Shaping a nanobody against Cas2

How can one binder suit a surface that is part oily and part charged? The target is the CRISPR-associated endonuclease Cas2 from Armatimonas sp., and the site combines aromatic and aliphatic helix residues, an acidic loop and a strand bearing an arginine. Covering the oily groups tends to be favorable, while taking the charged ones out of water has a cost. Every structure and outcome here is computed, not measured.

Target sequence: MLYVLTYDIPSNRRRLKAANVILDYGGRYQKSSFECDLSTDRRYRELIGRLWDVLNPEEDTIRIYRVCGECRPFAKTLGIDTVPEPLQKVLIL

Starting nanobody: QVQLQESGGGLVQAGGSLRLSCAASGRTGTLKNMGWFRQAPGKEREFVAAVFWFGGNTYYADSVKGRFTISRDNAKNTVFLQMNSLKPEDTAVYYCAGTTDVTLSVKKGVFDYWGKGTQVTVSS

Computed backbone of the complex, before any changes:
Amino acid sequence: MLYVLTYDIPSNRRRLKAANVILDYGGRYQKSSFECDLSTDRRYRELIGRLWDVLNPEEDTIRIYRVCGECRPFAKTLGIDTVPEPLQKVLIL
Amino acid sequence: QVQLQESGGGLVQAGGSLRLSCAASGRTGTLKNMGWFRQAPGKEREFVAAVFWFGGNTYYADSVKGRFTISRDNAKNTVFLQMNSLKPEDTAVYYCAGTTDVTLSVKKGVFDYWGKGTQVTVSS
């Protein structure tokens, strides 16, 4: 099951930790946007639990959208060099 | 469209308990996260407790941890706030709130639906 995650995390420390967690499950498309393959409920619950360990829900926002399989081939990219980043352990911006 | 209605507020002495209820009506299948906020006179509305749709996780403001418990009865589209060991600083209007999106946030701006509020007054 494909998911898109976006976040707004003001703290640099929490943002780095959150990004590192999410990258174990998928790839980064934009600075604050990810696409994750959560093929099982266990992987989904695991990701949510690990994000809870990192976030301050009073200051941070993560939104999670499920994308249907048939919708994925219609995704379009505008702009130059917008190829998804490869899966990494750490991304420092 | 969803309507939220709080009940259970009132006057209670310090150390006492109250249980707030929030009944949801209308298109309640669209509700995801639900929670409670409160607003004391002259202060901004602040977060109290939330129950998250996926996994049923709960989150509490530090000022109420260990004293307040949020729970949800999906069959009745109702969320509850059990308030124990009440203090005068808990005096406020308590608001029920709900989201339509799955989110990992308790910021008031992510909540789409709000009740009218119920007064809780804790006397010394």

Numbering runs sequentially along each chain and follows no antibody scheme. The nanobody's CDR2 loop meets target Y44, W52, P57 and E58, while CDR3 follows the target's loop and strand from P57 to I64 and reaches the helix. Each design mutates the incumbent, the best design so far, and is compared with it.

What happens with Y59H in CDR2 and S105Q in CDR3? Result: the pair is expected to hurt. Binder Y59 rests against target W52, P57 and E58, and binder S105 hydrogen-bonds to target T61 and the D60 backbone. The mutant cannot be placed reliably, so either the smaller ring or the longer polar side chain could be responsible.

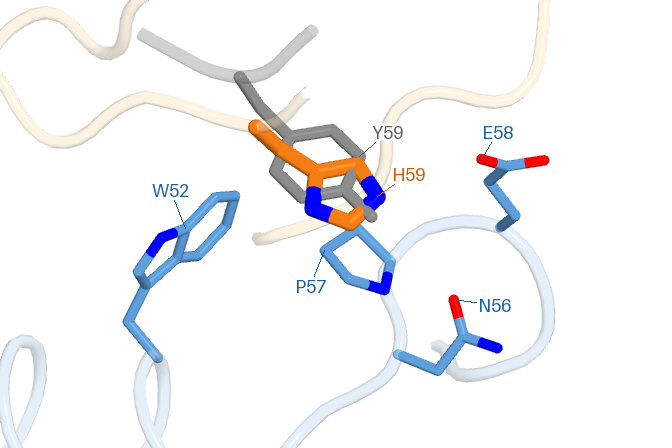
Y59H near target W52, P57 and E58, with the old side chain gray, the new one orange and target residues blue. Each close-up shows one of several predicted models, with close polar atoms joined by dashes; the text counts only contacts that most of the models share.

How does T103R fare in CDR3? Result: it is less likely to bind, by the model. Binder T103 hydrogen-bonds to the target I62 backbone, whereas the arginine version has no dependable placement. A long, positive side chain may sit poorly so near target R63.

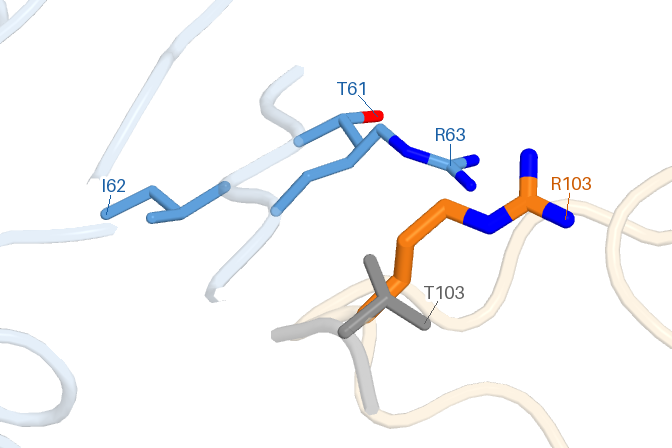
T103R beside target T61, I62 and R63.

What does F52M do in CDR2? Result: no real change is expected, and the incumbent stays. Methionine lies against target W52 as phenylalanine does, suggesting that this contact does not require a ring.

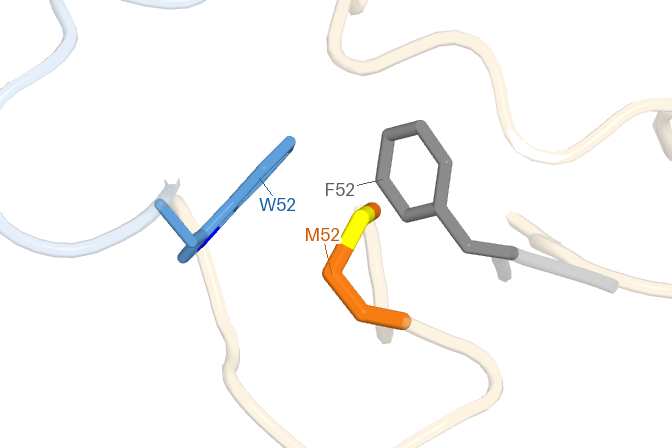
F52M beside target W52.

What about L104F with K107H, both in CDR3? Result: the model makes binding less likely. Binder L104 nestles among target L51, W52, L55 and I62, and binder K107 lies along target E58 and E59. The mutant's position is uncertain. The ring may crowd the leucine's pocket, or histidine may suit the acidic loop less than lysine.

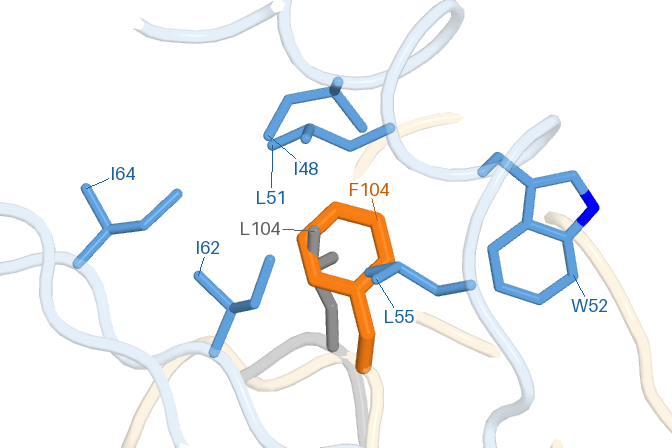
L104F among target L51, W52, L55 and I62.

How do F54Y in CDR2 and L104S in CDR3 work together? Result: they are expected to hurt badly, and no reliable complex emerges. Binder F54, which contacts target Y44, gains only a hydroxyl. Serine at 104 would leave an oily pocket largely empty, making it the likelier, though unproven, cause.

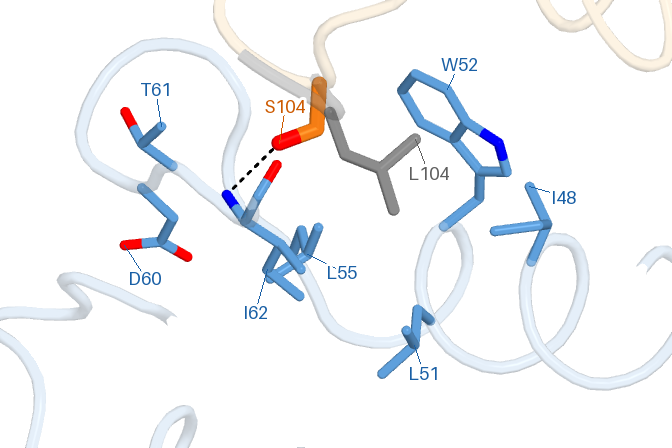
L104S among target L51, W52, L55 and I62.

What follows from V106F in CDR3? Result: this design is less likely to bind, by the model. Binder V106 touches target P57 and E58 and forms a backbone hydrogen bond with P57. With phenylalanine the arrangement is unresolved, perhaps because the ring is too bulky for so close an approach.

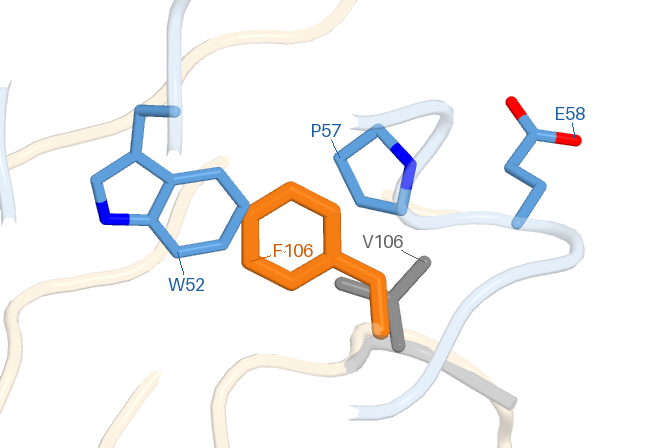
V106F near target W52, P57 and E58.

Suppose F54V is paired with L104F? Result: the combination is expected to hurt, and its placement is unclear. It shrinks the binder's contact with target Y44 and enlarges the residue facing target L51, W52, L55 and I62. L104F now appears in two losing designs, though never alone.

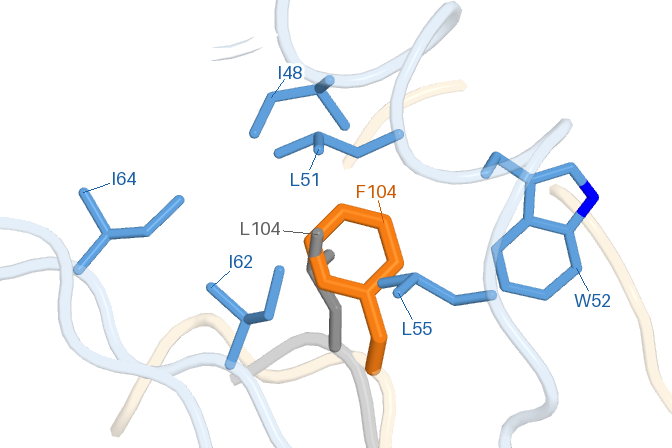
L104F amid target I48, L51, W52, L55 and I62.

Where do Y59M and K107D lead? Result: by the model, binding becomes far less likely. The binder gives up its ring against target W52 and P57, and trades a positive charge for a negative one beside target E58 and E59. Repulsion is plausible, but there is no trustworthy structure to show it.

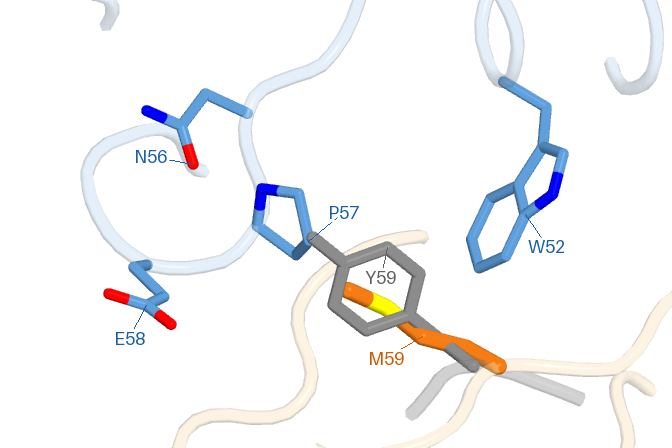
Y59M near target W52, P57 and E58.

What is the effect of N57V in CDR2 with L104P? Result: they are expected to hurt greatly, and the binder finds no settled position. Binder N57 only grazes target W52, but binder L104 fills a pocket and forms a backbone hydrogen bond with target I62. Proline is shorter and lacks a backbone NH, so it could disrupt both roles.

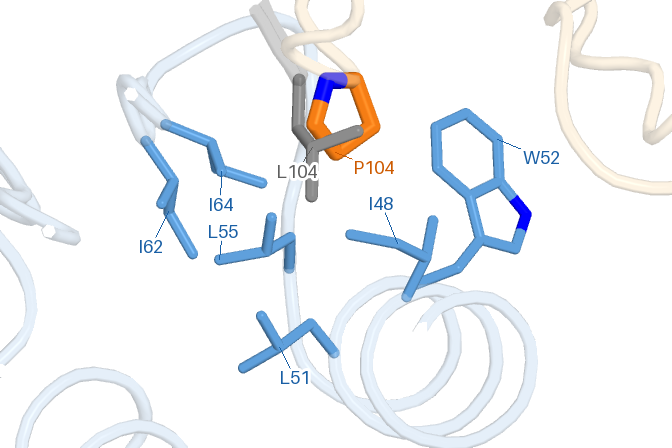
L104P among target L51, W52, L55 and I62.

What does D101I bring to CDR3? Result: it is expected to help, and this design becomes the incumbent. Binder D101 forms a salt bridge with target R63, while isoleucine simply leans against that arginine. Binder W53 gains contact with target I48, and binder F54 with target W52, although binder L104 loses its backbone bond to target I62. Nonpolar contact may be worth more here than a salt bridge that competes with water.

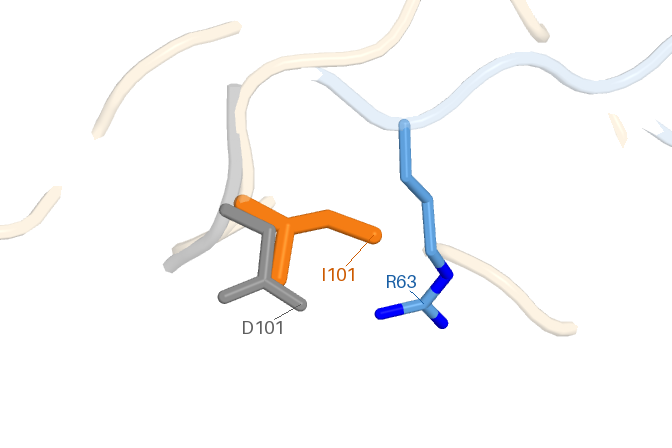
D101I beside target R63.

How does the new incumbent respond to Y59R and I101K? Result: it is much less likely to bind, by the model. Binder Y59, now hydrogen-bonded to target E58, loses its ring, and lysine brings like charge toward target R63. With no credible complex, their effects cannot be separated.

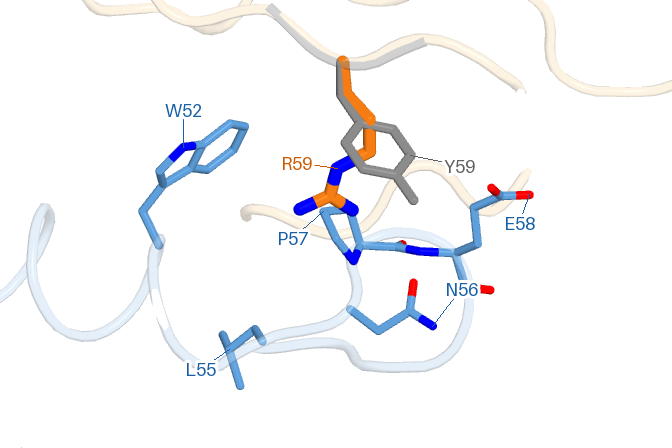
Y59R, laid onto the earlier design's pose, near target W52, P57 and E58.

What comes of I101L and V110L, both in CDR3? Result: the predicted effect is neutral, so neither is kept. Binder L101 only brushes target R63, and binder L110 only skims target T61 and R63. These conservative swaps appear to add little.

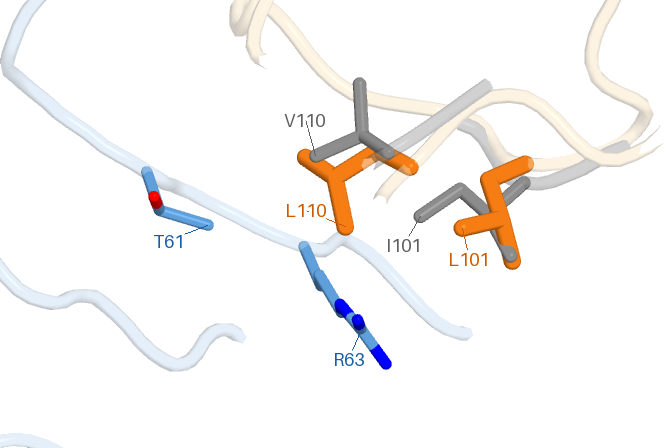
I101L and V110L near target T61 and R63.

How about V102R with K107F in the same loop? Result: this pair is expected to hurt. Binder R102 keeps the backbone bond to target I64 and adds a hydrogen bond to target Y44, but loses valine's packing against I64. Binder F107 still touches target E58 and E59, but loses lysine's contact with T61 and its bond to the E59 backbone. Gains elsewhere, including the restored bond between binder L104 and target I62, apparently do not compensate.

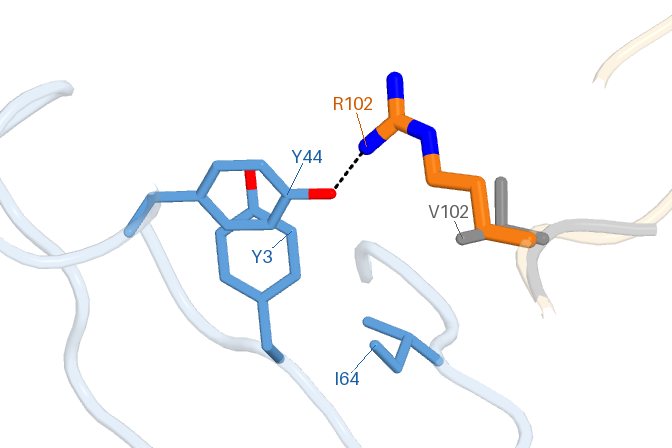
V102R near target Y3, Y44 and I64.

What if CDR2 takes W53F and F54V? Result: the design is more likely to bind, by the model, and takes over as incumbent. Binder W53 hydrogen-bonds to target Y44 and touches I48, whereas F53 makes no lasting contact. Binder position 54 moves from target I48 and W52 to Y44 and I48. Binder I101 reaches target Y65, and binder T103 now bonds to target I62 backbone to backbone. Less bulk may let the loops settle, but neither mutation can be credited alone.

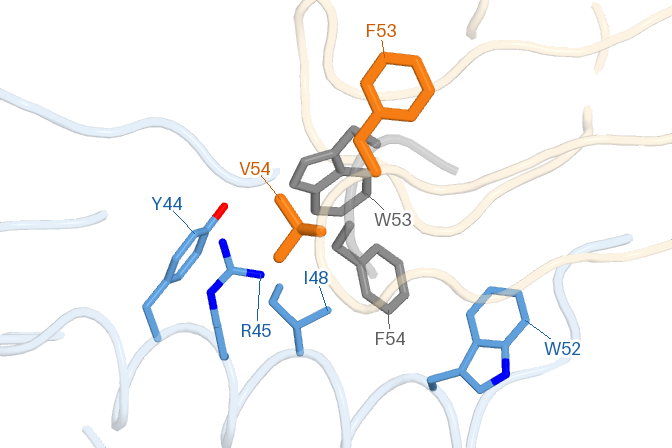
W53F and F54V near target Y44, R45, I48 and W52.

What does N57K do in CDR2? Result: binding is about as likely as before, by the model, and the incumbent stands. Lysine keeps asparagine's contact with target W52 but not its hydrogen bond. Binder Y59 loses touch with target W52, and binder K107 with target E59, at no evident cost.

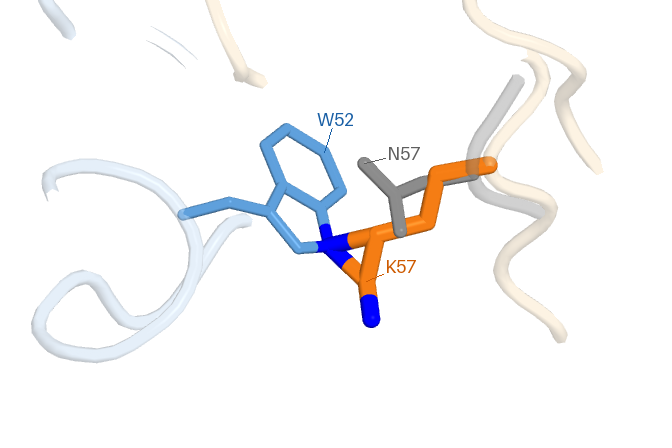
N57K beside target W52.

And N57K together with T103V? Result: the pair is expected to help, and both enter the incumbent. Binder K57 again lies against target W52. Binder V103 gives up threonine's backbone bond to target I62 and rests against R63, which binder I101 leaves. Binder L104 regains its packing and backbone bond with target I62. Since N57K alone is neutral, T103V probably supplies the gain, perhaps because valine keeps threonine's shape without a hydroxyl to satisfy.

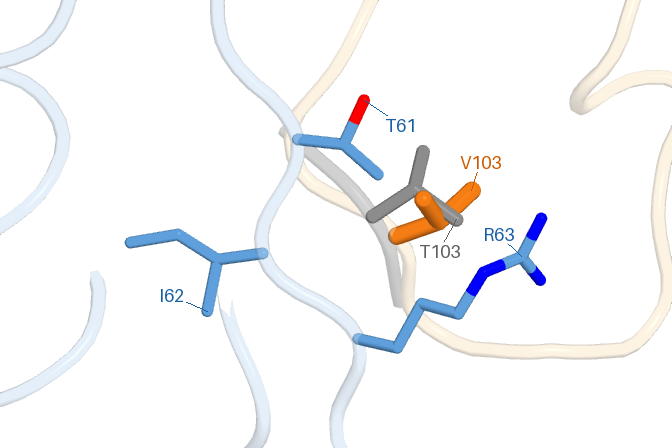
T103V beside target T61, I62 and R63.

What happens with Y59D and L104S? Result: they are expected to hurt severely, leaving no convincing placement. Aspartate puts negative charge where binder Y59 hydrogen-bonds to target E58, and serine removes most of the binder's nonpolar bulk against target L51, W52, L55 and I62. Either could be costly.

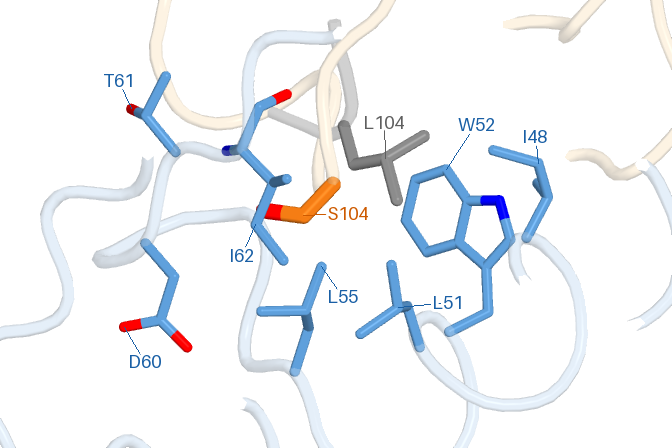
L104S, laid onto the earlier design's pose, among target L51, W52, L55 and I62.

How do F52S and Y59R fare in CDR2? Result: the model finds this design far less likely to bind. Binder S52 touches and hydrogen-bonds to target W52. Binder R59 contacts target W52 and P57 and bonds to the W52 backbone, but loses tyrosine's hold on E58. Binder K57 gains a salt bridge with target D53. The new polar bonds seem a poor exchange for the two aromatic rings.

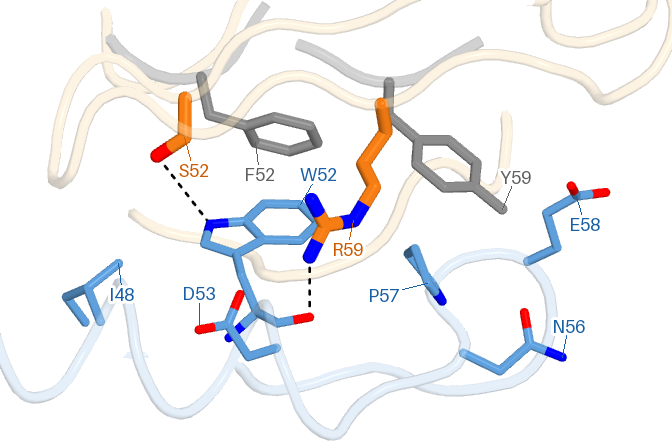
F52S and Y59R near target W52, D53, P57 and E58.

The best design overall carries W53F, F54V, N57K, D101I and T103V. By the model it is far more likely to bind than the start, and its interface is predicted with confidence.

Final nanobody: QVQLQESGGGLVQAGGSLRLSCAASGRTGTLKNMGWFRQAPGKEREFVAAVFFVGGKTYYADSVKGRFTISRDNAKNTVFLQMNSLKPEDTAVYYCAGTTIVVLSVKKGVFDYWGKGTQVTVSS

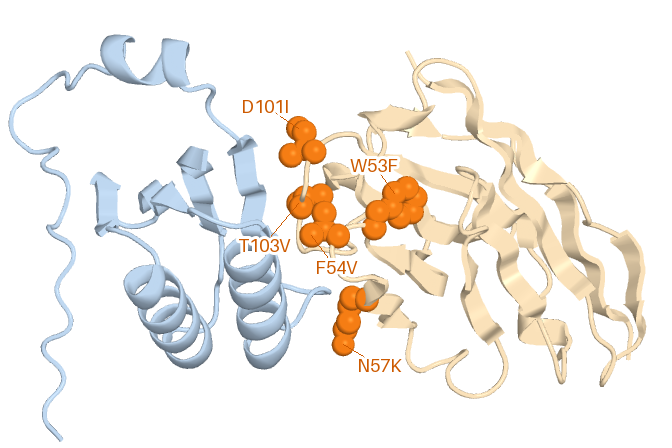
The final complex, with the target pale blue, the binder pale orange and side chains that differ from the start as orange spheres.

What does this target want? The predictions favor a CDR3 that follows the target's loop and strand, with backbone bonds from binder V102, L104 and V106 to target I64, I62 and P57. They favor leucine at binder 104 for the oily pocket, and aliphatic side chains at binder 101 to 103 against target Y65, I64 and R63. Along the acidic loop they favor keeping binder Y59, S105, V106 and K107. In CDR2, they favor a nonpolar binder residue 52 against target W52, and the smaller F53 and V54 as a pair, with V54 against target Y44.

The predictions disfavor arginine at binder 103 and phenylalanine at 106. They also caution against positive charge at 101 or 102, acids facing target E58 and E59, and any replacement tried for binder Y59 or L104, though these changes appear only in pairs.